# Shaping a minibinder against IscR

An arginine reaches out from a loop of the target, beside a helix that carries both nonpolar and positively charged side chains. This site belongs to IscR, a helix-turn-helix transcriptional regulator from Planctomycetota.

Target sequence: MFSQTVEYALRAMVQLAADSSGAATTKDIAAKAKVPSAYLAKVLQSMRRGGLIHSRRGVGGGVTLAKPAAKITLLDVIDAVEPLKRTPGKKVPAAAQLQKAMDTAVDQLRSKFASESLADMLPKGKTVKAAARGPAAKRPVAKKR

Starting 63-residue minibinder: GPRLSRAEEVRRLMASIPDYEPPNDPEDQQEDFELAMETLEGPYSEEEIDELLEEERRARAAQ

Backbone model:
Amino acid sequence: MFSQTVEYALRAMVQLAADSSGAATTKDIAAKAKVPSAYLAKVLQSMRRGGLIHSRRGVGGGVTLAKPAAKITLLDVIDAVEPLKRTPGKKVPAAAQLQKAMDTAVDQLRSKFASESLADMLPKGKTVKAAARGPAAKRPVAKKR
Amino acid sequence: GPRLSRAEEVRRLMASIPDYEPPNDPEDQQEDFELAMETLEGPYSEEEIDELLEEERRARAAQ
Repeated sequence: MFSQTVEYALRAMVQLAADSSGAATTKDIAAKAKVPSAYLAKVLQSMRRGGLIHSRRGVGGGVTLAKPAAKITLLDVIDAVEPLKRTPGKKVPAAAQLQKAMDTAVDQLRSKFASESLADMLPKGKTVKAAARGPAAKRPVAKKR
Repeated sequence: GPRLSRAEEVRRLMASIPDYEPPNDPEDQQEDFELAMETLEGPYSEEEIDELLEEERRARAAQ
């Protein structure tokens, strides 16, 4: 039901929250969340503009959560990319009950996503802190024959 | 020749971003470009990023 960009945004942000430092390179996010790089660029641009991430330049850089994962709701991520809005439309008598039903469903979705944080999406027992930590998480090790 | 400068390659990659609408604020434009460089082609050193940004500014001014 969501756009592809919203789905990729949620995947990317949950993956970033799962990193123990709340930091990751953009390449690691793309690989682990299985988000195409062009969509990830769009997502990260939206998250930065929405105040949900910081980015660091250069080798050893990447992105970090701008707030603790427990304080970023799924709705925050959705609204930064593509808000779930009621469409104020022309009201015709035959469509009034349908419009009300659709508005109610949107409100329910917004309430559900506002009640869940990125931290809630992580395996039990993990604690994530937003902060500048030392070097990013594990370096990938590739063996080539 | 068919070779592009690295800034031109990043501009082509910006065009591949789905439904991209450049912001009006130049600082936001610069940060969008930096994120595209890192995400689509990186990693780049800080010096390389600065060079690419300067090349992009010069290319825009020449248009």

All structures here are computed, and computation rather than experiment also decides whether a mutation helps binding, harms it or leaves it unchanged. Each variant is built on the best design so far, the incumbent, and compared with it. Residues belong to the binder unless assigned to the target or IscR.

## The central helix and its flanks

What happens with P to I at position 18 and E to Q at position 38? The variant scores below the starting design, which remains the incumbent. The loop residue P18 rests against target A38 and Y39, and its backbone hydrogen-bonds to target K42. E38, in the central second helix, hydrogen-bonds to target T26 and G58. The variant cannot be placed reliably, so its contacts are unknown, and either mutation could be responsible.

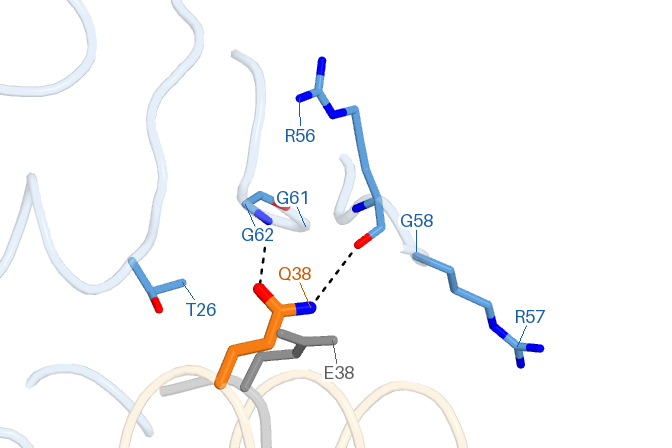
E to Q at position 38, with the old side chain gray, the new one orange, and target residues including T26, R57 and G58 blue. Dashes in these pictures mark polar contacts in a single prediction; some don't hold up in repeat predictions, and the text doesn't count them.

How does the binder fare with T to V at position 39 and I to Y at position 49? It is a better predicted binder, and both mutations are carried forward. V39 keeps threonine's contacts with target T26, S37, L40 and A41, and adds a backbone hydrogen bond to that T26. Trading a hydroxyl for a methyl may suit this partly nonpolar patch. In the third helix, Y49 lies against target R57 as isoleucine does, now offering an aromatic ring to the positive charge. Elsewhere, L13 gains contact with target S37 and A38, P43 meets target G61, and binder L40 leaves target S37.

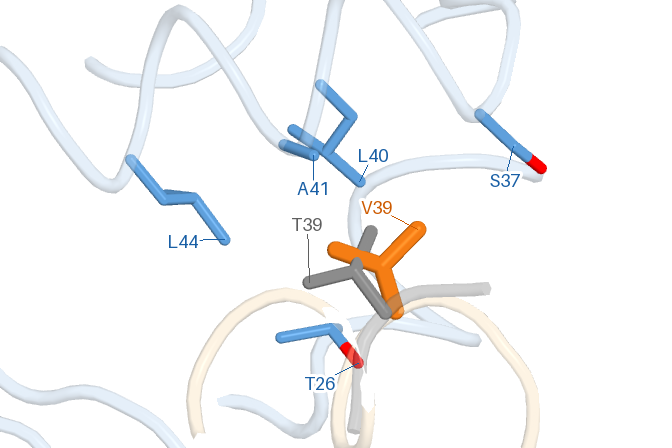
T to V at position 39, among target T26, S37, L40, A41 and L44.

## Along the target's helix

What follows from I to W at position 17 and D to Y at position 32? The pair is predicted to weaken binding greatly and is dropped. In the incumbent, I17 leans from its loop onto target A41 and K42, while D32 in the central helix touches target Q45 and forms a salt bridge with target R49. No dependable complex emerges for the variant. Tryptophan may be too bulky, and tyrosine removes the charge that the bridge needs.

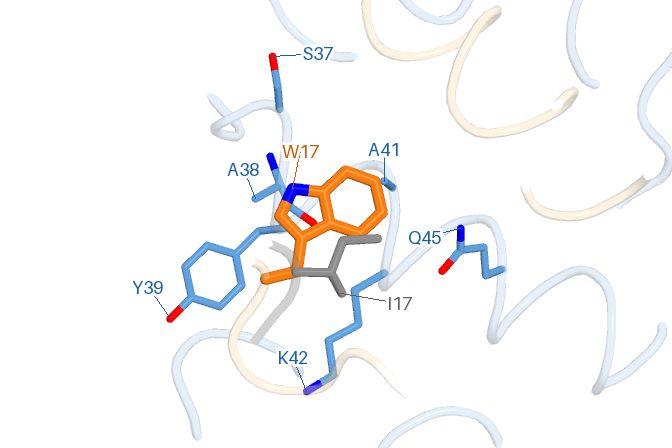
I to W at position 17, laid onto the incumbent's pose near target A38, A41, K42 and Q45.

What about S to M at position 16 with D to E at position 32? This variant scores far below the incumbent. S16, in the first helix, only grazes target A38, whereas D32 engages target Q45 and R49. Glutamate keeps the charge but is one carbon longer, which may misalign the salt bridge. The variant's placement is too uncertain to confirm this.

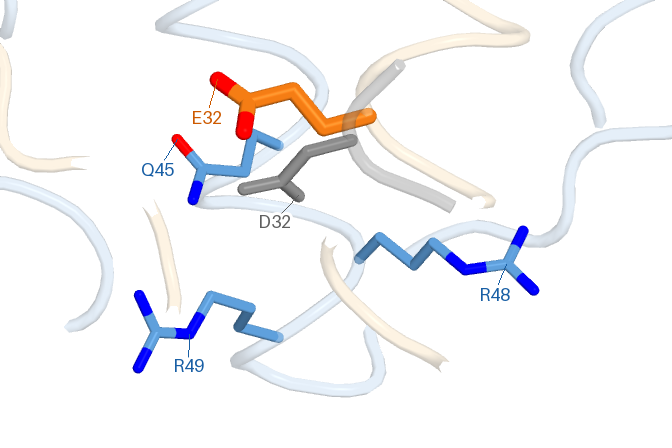
D to E at position 32, beside target Q45, R48 and R49.

## Between the target's helix and its arginine loop

How do V to Y at position 39 and Y to N at position 44 affect the design? By the model, it becomes far less likely to bind, and neither mutation is kept. V39 sits among four target residues, where a tyrosine ring may not fit. The loop residue Y44 bonds backbone to backbone with target G58. Asparagine could do the same in principle, but there is no trustworthy structure to check.

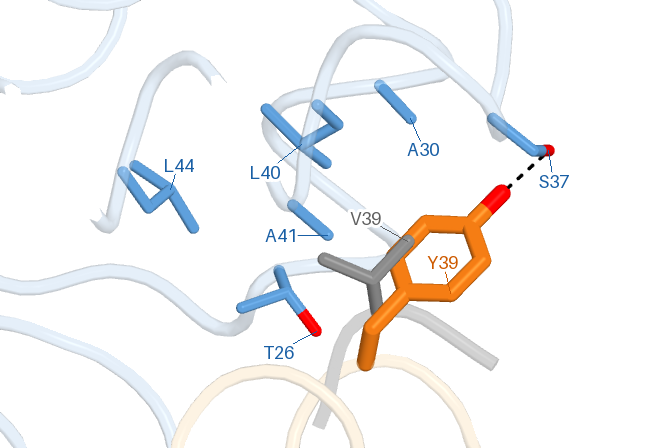
V to Y at position 39, with target residues including T26, S37, L40 and A41.

What if D to E at position 32 comes with Y to R at position 49? The result is a much poorer predicted binder, with no settled position on the target. Arginine replaces the ring lying against target R57 with a like charge, which could repel it. Both variants carrying E32 fare badly, suggesting that length matters opposite target R49, although neither isolates that mutation.

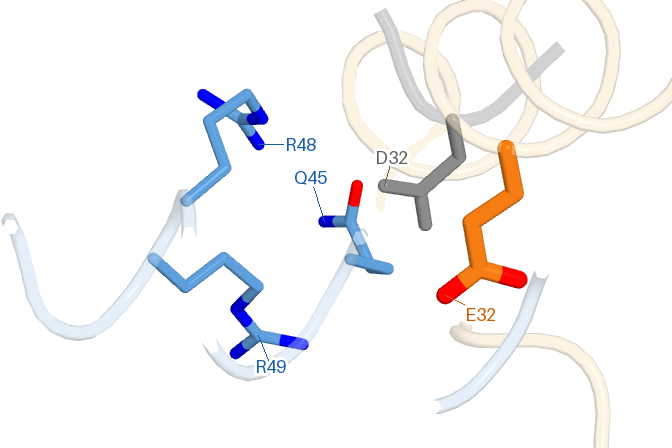
D to E at position 32, facing target Q45, R48 and R49.

Where do P to W at position 23 and D to Y at position 50 leave the design? It scores far below the incumbent. P23 merely brushes target R49, though its rigid ring may help shape the binder's loop. D50, in the third helix, forms a salt bridge with target R57 that neutral tyrosine cannot reproduce. Either loss might matter, and the new contacts cannot be read with confidence.

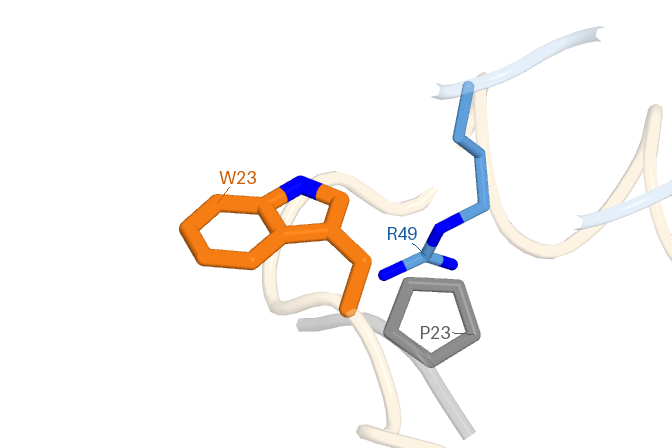
P to W at position 23, near target R49.

What comes of V to H at position 39 and P to H at position 43? Predicted binding weakens sharply, and the incumbent stays. Histidine is larger and more polar than valine, so it may suit the patch around target L40 and A41 poorly. The other mutation removes a loop proline that touches target G61. Without a reliable model of the variant, the two effects remain conjecture.

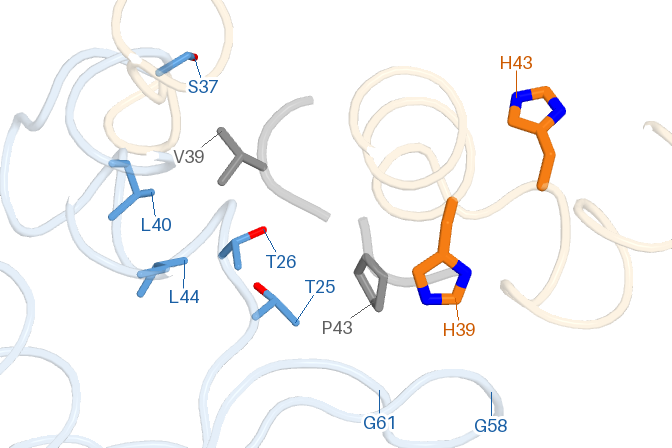
V to H at position 39 and P to H at position 43, laid onto the incumbent's pose near target T26, S37, L40 and G61.

And P to V at position 43 with Y to I at position 49? This variant is far less likely to bind, by the model. It alters the residues touching target G61 and R57, and its own arrangement is unresolved. Since the starting design accommodates I49, suspicion falls on losing the proline's stiffness, but giving up the tyrosine may contribute too.

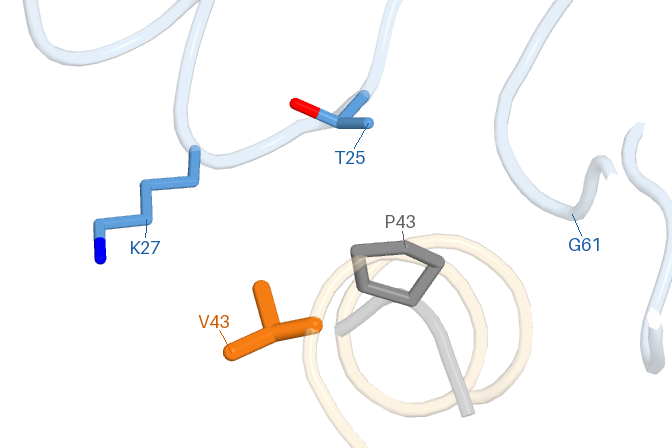
P to V at position 43, laid onto the incumbent's pose beside target T25, K27 and G61.

## The target's strands and the rim of the interface

What is the effect of Q to L at position 30 and E to M at position 38? The variant scores far above the incumbent and replaces it. M38 keeps the backbone hydrogen bond to target T26 and now lies against target S55 and R57. Its flexible, uncharged side chain may settle along this surface more easily than a carboxylate, which is costly to strip of water. Position 30 has no lasting target contact before or after, but leucine could stabilize the central helix, so the credit cannot be assigned. The contact between P43 and target G61 disappears, so it seems dispensable.

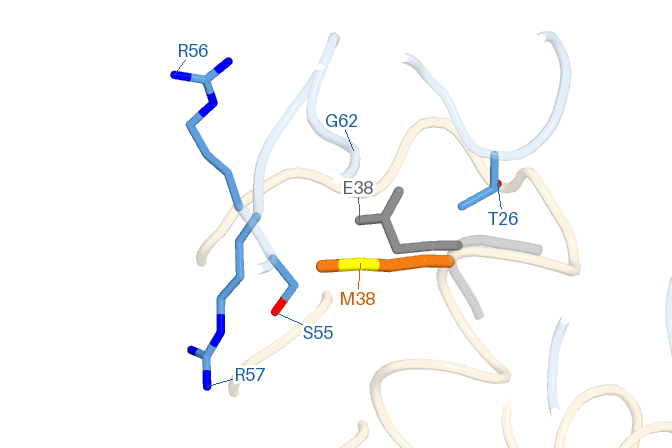
E to M at position 38, among target T26, S55, R56, R57 and G62.

How does the design respond to S to Q at position 16 and L to A at position 52? The pair is predicted to strengthen binding and gives a new incumbent. Q16 skims target A38 just as serine does, and position 52 in the third helix has no consistent target contact in either form. These contacts do not explain the gain. Farther away, M38 picks up target G62 and Y49 picks up target G58, while E46 loses its close packing against target R57.

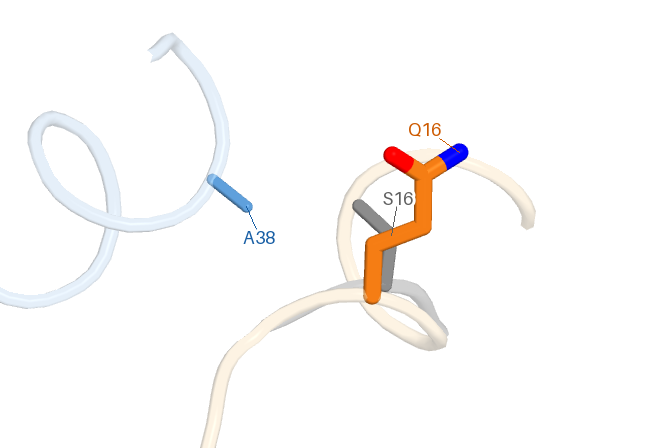
S to Q at position 16, next to target A38.

What do D to L at position 19 and E to K at position 41 bring? They make a much poorer predicted binder and are discarded. Both lie in loops. D19 hardly reaches target K42, whereas L19 forms a backbone hydrogen bond to it, and position 41 has no regular partner either way. Y20, E34 and V39 gain packing contacts, but L13 loses target S37 and A38, and M38 loses target S55. Removing two acids and adding a lysine may also reduce attraction to this positively charged site.

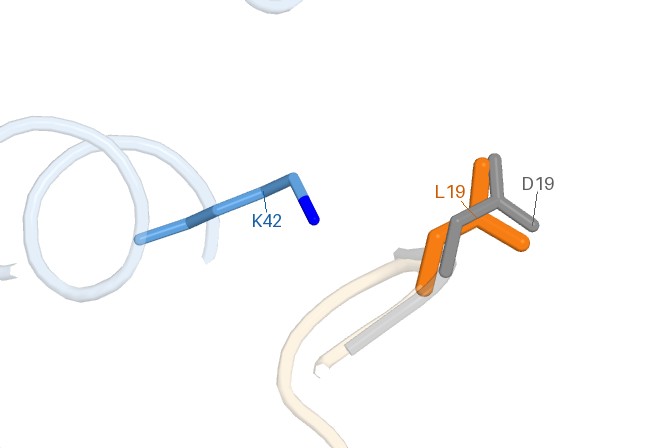
D to L at position 19, beside target K42.

## Around target R57

What happens with M to L at position 38 and E to D at position 46? The variant scores below the incumbent. L38 retains the backbone bond to target T26 but loses methionine's packing against target T26, S55 and G62. In the third helix, the salt bridge from E46 to target R57 gives way to glancing contacts from D46. Both replacements are shorter and appear to lack the necessary reach.

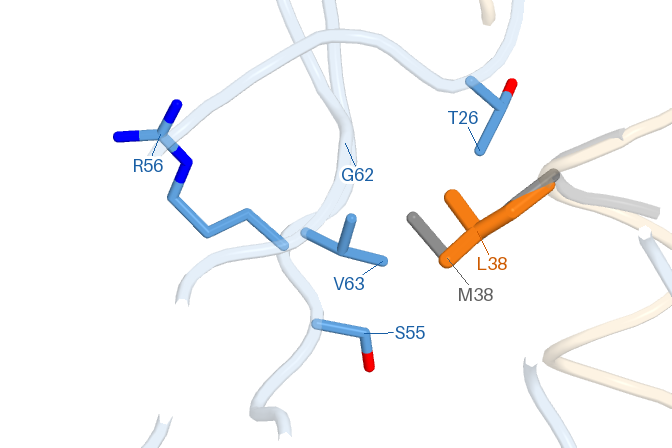
M to L at position 38, with target T26, S55, R56, G62 and V63.

How about E to D at position 34 with E to F at position 46? Binding is predicted to weaken greatly, so the incumbent stands. E34 in the central helix and E46 each form a salt bridge with target R57. D34 scarcely reaches that arginine, and F46 lies against it without a complementary charge. Losing two bridges at once plausibly outweighs anything the ring adds.

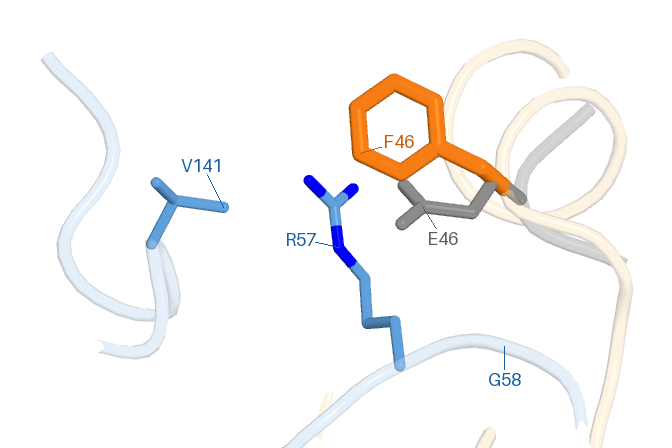
E to F at position 46, with target R57, G58 and V141.

## The target's helix and loop backbone

What results from M to Q at position 14 and I to H at position 17? The variant is a far poorer predicted binder, and its docking is uncertain. M14, in the first helix, makes only faint contact with target Q45, while I17 covers target A41 and K42. Both mutations make nonpolar positions more polar, which could disturb the interface or the binder's own fold.

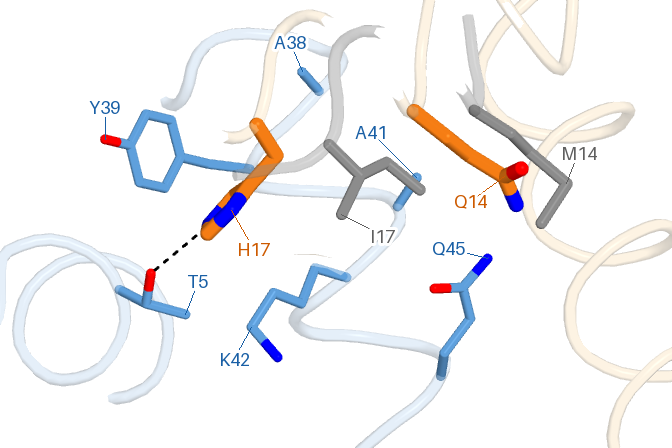
I to H at position 17 and M to Q at position 14, near target residues including A41, K42 and Q45.

What changes with A to T at position 36 and Y to A at position 44? The design is less likely to bind, by the model, and is set aside. In the central helix, T36 turns alanine's marginal contacts into packing against target A41 and a hydrogen bond to target Q45. The backbone bond at position 44 shifts from target V59 to target G58, Y49 loses that glycine, and P43 meets target T25. The added contacts do not explain the decline, though threonine's weaker helix preference or a rearranged loop might.

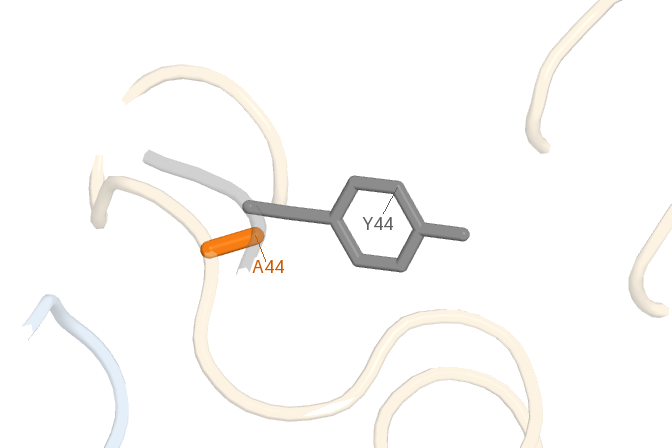
Y to A at position 44, with no target residue close enough to be drawn.

## The whole interface

The best design overall scores far above the start and has a confidently predicted interface. It carries S to Q at position 16, Q to L at 30, E to M at 38, T to V at 39, I to Y at 49 and L to A at 52.

Final sequence: GPRLSRAEEVRRLMAQIPDYEPPNDPEDQLEDFELAMMVLEGPYSEEEYDEALEEERRARAAQ

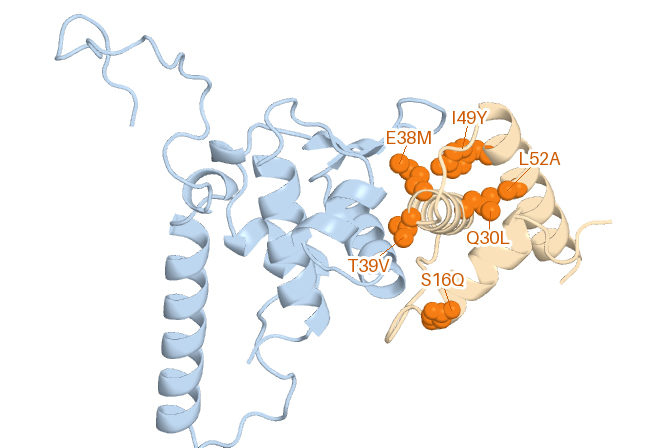
The final complex, with the target pale blue, the binder pale orange and side chains that differ from the start as orange spheres.

Because the mutations come in pairs, preferences at single positions are inferences. The predictions favor surrounding target R57 with acids at positions 34, 46 and 50, with glutamate's reach at the first two, and a tyrosine at 49. They also favor a long, flexible, nonpolar methionine at 38 against the target's strands, and a compact valine at 39.

Along the target's helix, L13, I17, P18 and L35 supply nonpolar packing, while E31 and D32 pair with target R48 and R49 respectively. Positions 13, 31 and 35 are never mutated, so their roles rest on modelled contacts alone. The predictions disfavor large or polar rings at 17 and 39, replacing D32, shortening or removing the acids around target R57, giving up loop prolines, and making the binder more positive.